The target, the bacterial RNA-binding protein KhpA: MEQLITTIAKAIVDHPDEVKVNREEKKGEIVYTLSVHQDDIGKVIGKQGRIAKAIRTVVYAAASGKSMRVTLKIND

The starting antibody Fv: VH: EVKLEESGGGLVQPGGSMKLSCAASGFTFSSNTMDWVRQSPEKGLEWVAEIEKTKKGIAIHYAESVKGRFTVSRDDSKSSVYLQMNSLRAEDTGIYYCSGTAFLYWGQGTLVTVSA VL: QVVLTQSPGIMSASPGEKVTITCSASSSVDNMYWFQQKPGTSPKLWIYSTSLYASGVPARFRGSGSGTSYSLTISRMEAEDAATYYCQQQDQLPRTFGGGTKLEIK

Here is the predicted structure of the unmutated complex.
Amino acid sequence: MEQLITTIAKAIVDHPDEVKVNREEKKGEIVYTLSVHQDDIGKVIGKQGRIAKAIRTVVYAAASGKSMRVTLKIND
Amino acid sequence: EVKLEESGGGLVQPGGSMKLSCAASGFTFSSNTMDWVRQSPEKGLEWVAEIEKTKKGIAIHYAESVKGRFTVSRDDSKSSVYLQMNSLRAEDTGIYYCSGTAFLYWGQGTLVTVSA
Amino acid sequence: QVVLTQSPGIMSASPGEKVTITCSASSSVDNMYWFQQKPGTSPKLWIYSTSLYASGVPARFRGSGSGTSYSLTISRMEAEDAATYYCQQQDQLPRTFGGGTKLEIK
Repeated sequence: MEQLITTIAKAIVDHPDEVKVNREEKKGEIVYTLSVHQDDIGKVIGKQGRIAKAIRTVVYAAASGKSMRVTLKIND
Repeated sequence: EVKLEESGGGLVQPGGSMKLSCAASGFTFSSNTMDWVRQSPEKGLEWVAEIEKTKKGIAIHYAESVKGRFTVSRDDSKSSVYLQMNSLRAEDTGIYYCSGTAFLYWGQGTLVTVSA
Repeated sequence: QVVLTQSPGIMSASPGEKVTITCSASSSVDNMYWFQQKPGTSPKLWIYSTSLYASGVPARFRGSGSGTSYSLTISRMEAEDAATYYCQQQDQLPRTFGGGTKLEIK
């Protein structure tokens, strides 16, 4: 999962070497923290939506088994 | 900590002019799209303008309701965005927010009242 | 421009009740964004790109939808969830917001 999120983000951002993904699992919740260069934050959450849509697709496929909430955090 | 602070709002007569400022800190200002969004009881949230610095230069877009009357600009050395508003109308009344990084960051807003 | 119509405009919910707020787009968009606003404060980006969640968003919140039909659901209403919720599209210029849904606690 983390590897797929990383691959998607690296394909689009201007600073792929700054992309990091951390996973934490808590009761009923999986938290992925995506860190990108500050100049790339807008591309991740941004107006064209390509990274966010791709990440959503991958994360939902992995979480399709149950009512798990996924949170994306941006390192600001 | 990211901080956006709007200023310059107040009372103005129809047909008048006003300039809003937004001072930014805590993020890389020169690489981010900045937006102006206004809020009124009648129209709710309304996007007004965006200004983005790209490799090819500055890209600017306006809502149709403000084209020709409002001008957005930025000063990267001061980490600031401005909104020059001319030919103001009663329907321009509202709280004006500065927003950054795909609407992730918001200032507290500054009130603009256009009334005779 | 893409017109976003939210429903309902105002609603009340008791603690523990399931809440669903809808956002209908006049033409297809790839993503929907949701903002939470409490009185006297600025809007907060709450849900990115349909179903990715900002920091601090409780697990009871879910976003879903595609095309012209999107929703925000709270599985079990809590008092702190009382706020106005706005949907937004960023796919096309002009960027547009829905009219808002004021959610009150009973």

The site ran across helical KhpA residues such as Asp39, Ile45 and Arg56, a loop bearing Lys47, and a strand containing Thr71 and Leu72. Below, H: and L: mark the antibody's heavy and light chains, each numbered sequentially, and residues without a prefix belong to KhpA. All structures and binding effects came from computation, and none was measured.

The first variant was H:Phe27Val in CDR-H1, where the phenylalanine rested against Gln38. Predicted binding was essentially unchanged, so the starting design remained the incumbent, the best so far. Valine still reached Gln38, which suggested that this contact did not need an aromatic ring.

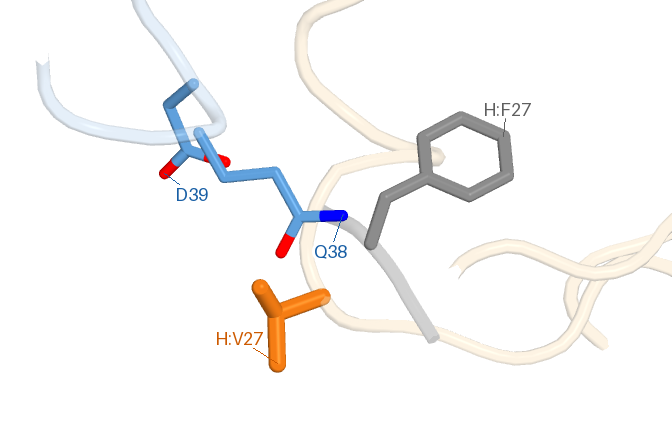
H:Phe27Val near Gln38 and Asp39, with the old binder laid onto the new pose, the old side chain gray, the new one orange and target residues blue. Only one of the repeated predictions is pictured each time, with dashes for its possible hydrogen bonds; the text counts only contacts that most of the models share.

H:Leu104Glu replaced a CDR-H3 leucine that lay against Ile45. The calculation strongly disfavored it. The glutamate could not be placed reliably, so there were no contacts to interpret, although putting a carboxylate against a hydrophobic side chain probably carried a desolvation cost.

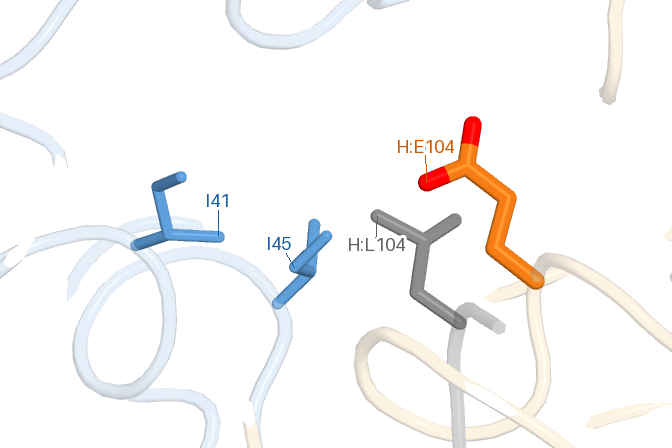
H:Leu104Glu beside Ile41 and Ile45.

L:Ser55Thr changed a CDR-L2 serine that had no consistent partner on the target. It came out neutral in the calculation. Threonine hydrogen-bonded to Asp76 through both backbone and side chain, but these bonds may have done little more than replace bonds to water.

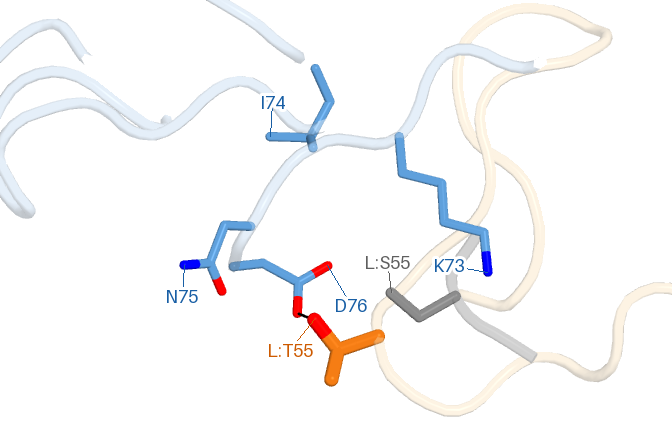
L:Ser55Thr with Lys73, Ile74, Asn75 and Asp76.

Back in CDR-H1, H:Thr28Lys altered a residue that leaned on Asp39. Expected binding stayed about level. The lysine touched Asp39 without forming a salt bridge, so merely bringing opposite charges together was apparently not enough.

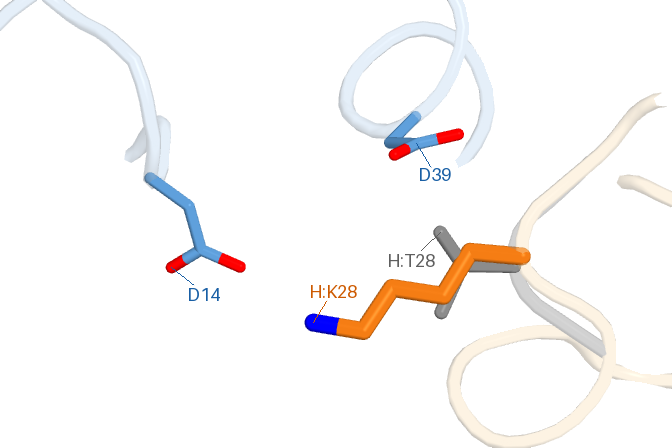
H:Thr28Lys with Asp14 and Asp39, the old binder superimposed on the new pose.

L:Tyr53Lys exchanged a CDR-L2 tyrosine that sat against Thr71. This was expected to hurt binding. Lysine found no lasting contact, and losing the tyrosine's fit against the strand seemed to outweigh gains elsewhere, including a salt bridge between H:Lys55 and Asp14.

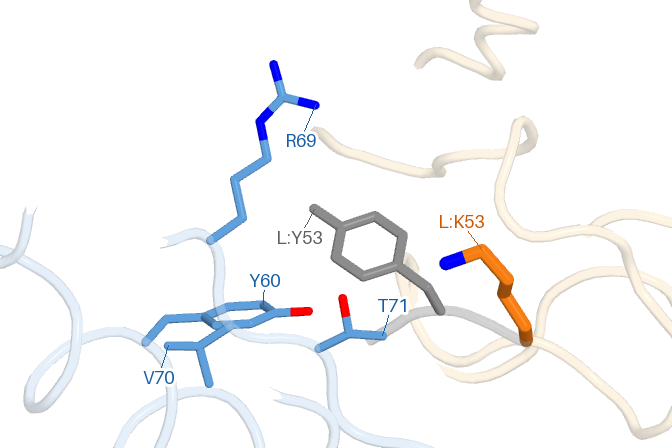
L:Tyr53Lys with Tyr60, Arg69, Val70 and Thr71.

Still on the starting design, L:Ala54Ile enlarged a CDR-L2 residue that made no regular contact with KhpA. It was predicted to boost binding greatly and became the incumbent. The isoleucine packed against Ile74, as H:Leu104 now did too, while framework residues L:Leu45 and L:Tyr48 reached Ile45 and Val44, respectively. The branched side chain probably filled a gap and drew a wider hydrophobic patch together.

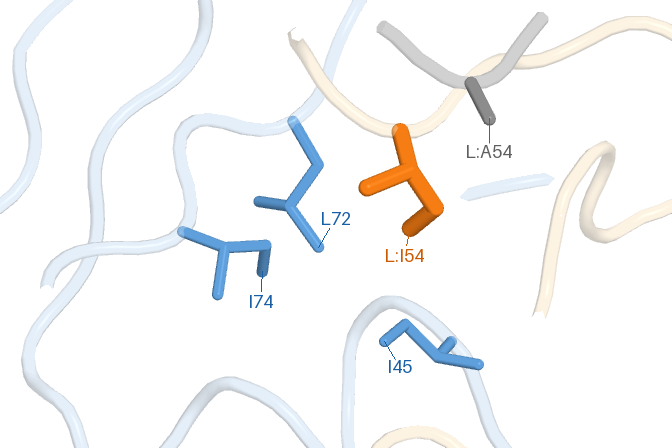
L:Ala54Ile beside Ile45, Leu72 and Ile74.

On that background, L:Ser51Tyr replaced a CDR-L2 serine that only grazed Arg56. The calculation disfavored it. Tyrosine lay along Arg56 and hydrogen-bonded to its backbone, but the bond from the L:Ser49 backbone to that arginine disappeared. The bulky ring may have nudged the loop out of position.

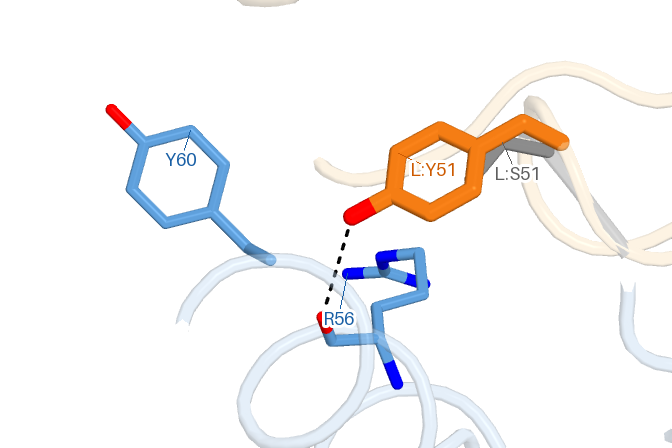
L:Ser51Tyr near Arg56 and Tyr60.

The next variant paired H:Leu104Ala with the reversion L:Ile54Ala. The leucine had touched Ile45 and Ile74, and the isoleucine Ile74. Together the mutations were predicted to diminish binding sharply. H:Ala104 hardly reached Ile74, and L:Ala54 merely brushed Thr71. Undoing the earlier gain could have explained the drop, so the effect of H:Leu104Ala itself remained unknown.

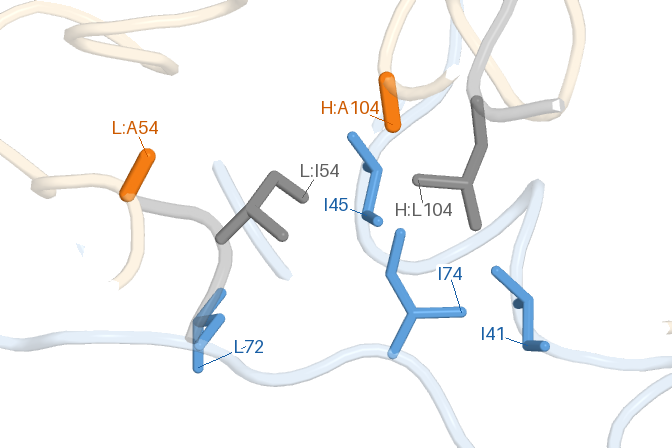
H:Leu104Ala and L:Ile54Ala with Ile41, Ile45, Leu72 and Ile74.

L:Ser51Ile returned to the serine at the edge of Arg56. It was expected to help, and it joined L:Ala54Ile in a new incumbent. Isoleucine settled against Arg56, Val59 and Tyr60, although L:Asn31 lost its hydrogen bond to Arg56. Unlike tyrosine, it engaged the nonpolar surface farther along this helix, so shape seemed to matter more than added bulk.

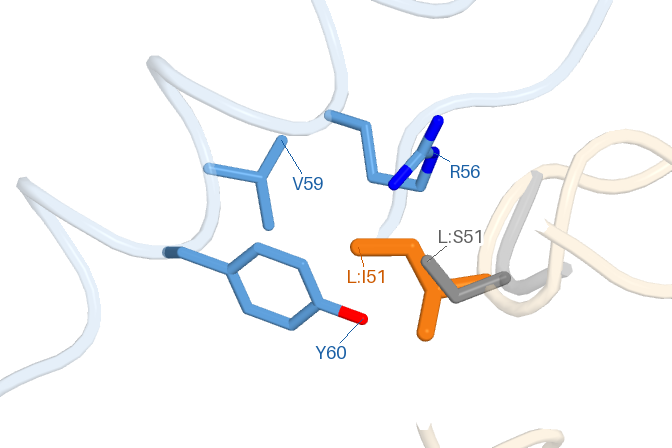
L:Ser51Ile beside Arg56, Val59 and Tyr60.

L:Ile51Ser was then combined with L:Tyr53Arg. In the incumbent, the isoleucine covered that helix patch, while the tyrosine rested on Arg69 and made backbone-to-backbone hydrogen bonds with Val70 and Leu72. The pair was heavily disfavored by the calculation. Serine gave up the patch, the new arginine put positive charge beside Arg69, and L:Ser55 lost its bonds to the backbone of Leu72 and Ile74. Lost packing and repulsion probably both contributed.

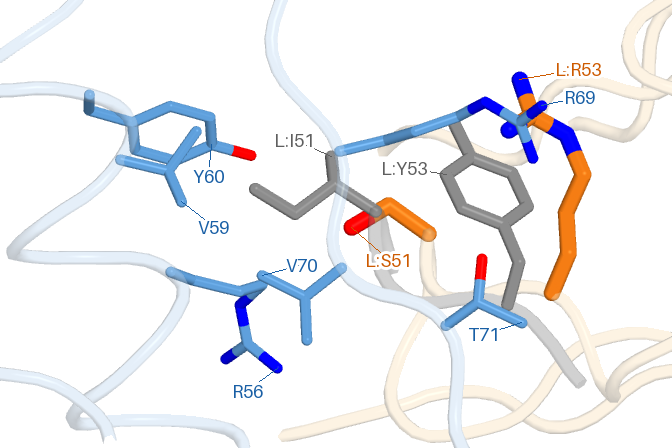
L:Ile51Ser and L:Tyr53Arg with Arg56, Val59, Tyr60, Arg69, Val70 and Thr71.

Another double variant, H:Leu104Phe with L:Tyr53Trp, enlarged the leucine on Ile45 and Ile74 and the tyrosine on Arg69. It was expected to hurt binding badly. Phenylalanine added Ile41 to its partners and tryptophan kept the tyrosine's contacts, but L:Leu45 came away from Ile45 and L:Tyr48 from Val44. Crowding was a plausible cause, though neither mutation could be blamed individually.

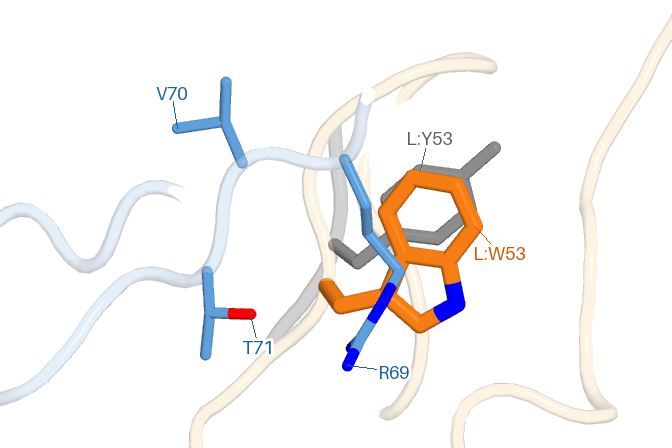
L:Tyr53Trp near Arg69, Val70 and Thr71.

L:Tyr53Met changed only the tyrosine lying on Arg69 and paired with the strand. It was predicted to diminish binding substantially. Methionine preserved both the Arg69 contact and the backbone pairing, yet L:Ser55 again lost its bonds to Leu72 and Ile74. Perhaps a flexible side chain supported the loop less well than the tyrosine ring.

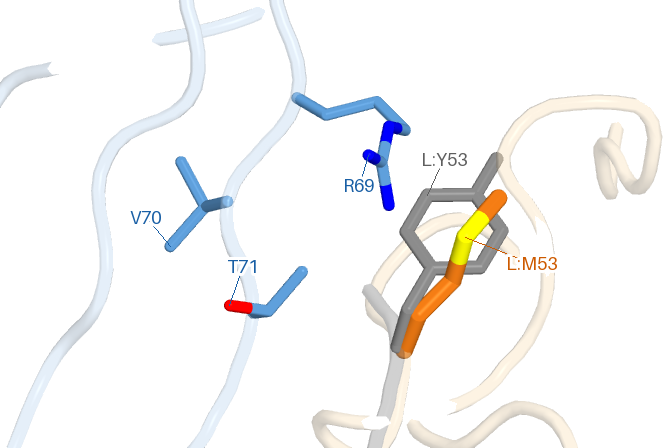
L:Tyr53Met near Arg69, Val70 and Thr71.

In CDR-H1, H:Ser31Lys replaced a serine that by now scarcely touched Asp39. The calculation was indifferent, and the incumbent stayed. Lysine formed a salt bridge with Asp39, but the one between H:Glu50 and Lys47 was lost, so the changes may have cancelled out.

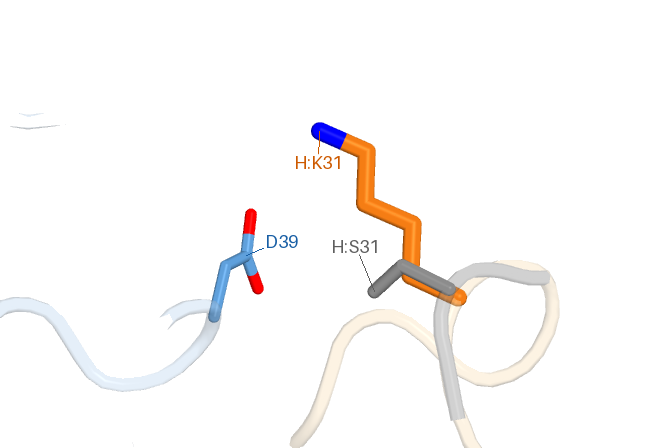
H:Ser31Lys beside Asp39.

H:Leu104Ala then appeared alongside the framework mutation L:Tyr48Phe. The leucine had contacted Ile45 and Ile74, and the tyrosine Val44, Ile45 and Leu72. The calculation favored this variant, and both mutations entered the incumbent. Phenylalanine kept the tyrosine's partners and added Ala52. Alanine only skimmed Ile45 and Ile74, but neighboring H:Tyr105 gained hydrogen bonds to Gln38 and the Ile74 backbone. Dropping the hydroxyl may have suited the nonpolar patch, and the alanine may have made room for its neighbor, but the credit could not be divided.

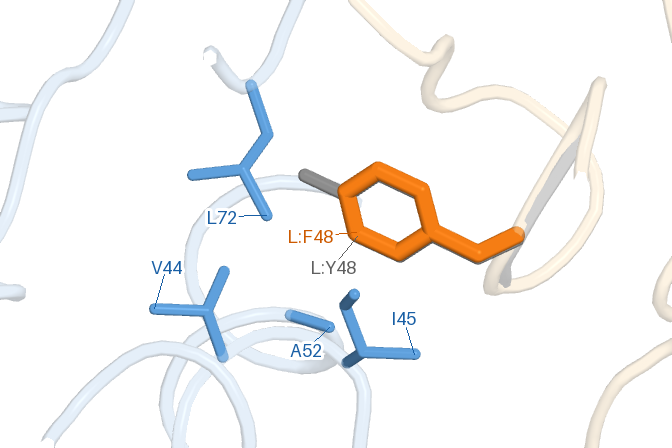
L:Tyr48Phe with Val44, Ile45, Ala52 and Leu72.

L:Tyr53Leu put a branched aliphatic residue in place of the tyrosine, which still lay on Arg69. It was strongly disfavored by the calculation. Leucine kept the backbone pairing but touched Thr71 instead of Arg69, and the L:Phe61 backbone lost its hydrogen bond to that arginine. The tyrosine may have helped hold Arg69 in place.

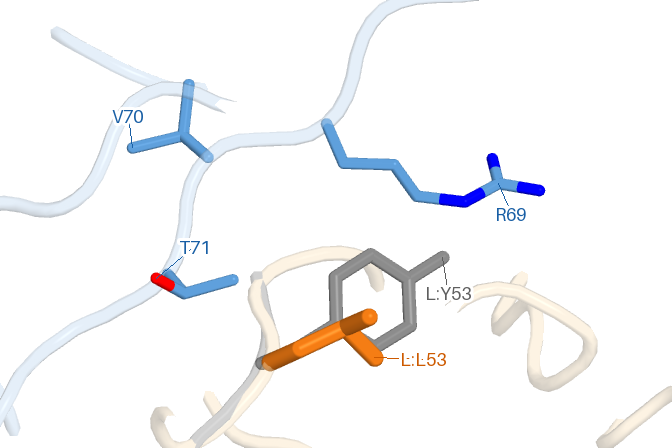
L:Tyr53Leu near Arg69, Val70 and Thr71.

The best design overall therefore carried H:Leu104Ala, L:Tyr48Phe, L:Ser51Ile and L:Ala54Ile. Its interface was modelled with confidence, and it was predicted to bind far better than the starting Fv.

Its sequence: VH: EVKLEESGGGLVQPGGSMKLSCAASGFTFSSNTMDWVRQSPEKGLEWVAEIEKTKKGIAIHYAESVKGRFTVSRDDSKSSVYLQMNSLRAEDTGIYYCSGTAFAYWGQGTLVTVSA VL: QVVLTQSPGIMSASPGEKVTITCSASSSVDNMYWFQQKPGTSPKLWIFSTILYISGVPARFRGSGSGTSYSLTISRMEAEDAATYYCQQQDQLPRTFGGGTKLEIK

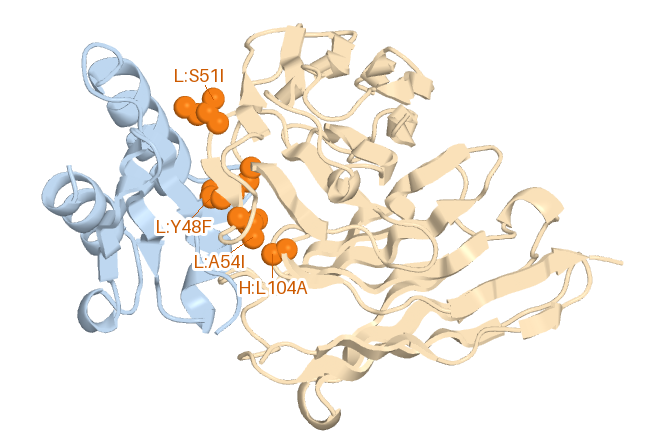
The final complex, with KhpA pale blue, the antibody pale orange and side chains that differ from the start shown as orange spheres.

Against KhpA, the predictions favored well-fitted hydrophobic side chains in and around CDR-L2. The clearest cases were L:Ile54 against Ile74 and L:Ile51 against Arg56, Val59 and Tyr60. They also favored L:Phe48 over Val44, Ile45, Ala52 and Leu72 together with a small H:Ala104, a benefit seen only for the pair. L:Tyr53 was best left alone, resting on Arg69 and pairing with the target strand. Lysine, methionine and leucine there were each disfavored, as were the double variants containing arginine or tryptophan. Around this core, the final model kept polar contacts whose importance went untested, including L:Asp30 with Lys53 and L:Tyr33 with the backbone of Ile45 and Gly46.

The predictions argued against an acidic residue at H:104 beside Ile45, a bulky tyrosine at L:51, and variants that trimmed either new isoleucine. Adding lysines near Asp39 or hydrogen bonds to Asp76 brought no computed gain, so the favored approach was to cover the target's nonpolar patches while preserving the tyrosine on its strand.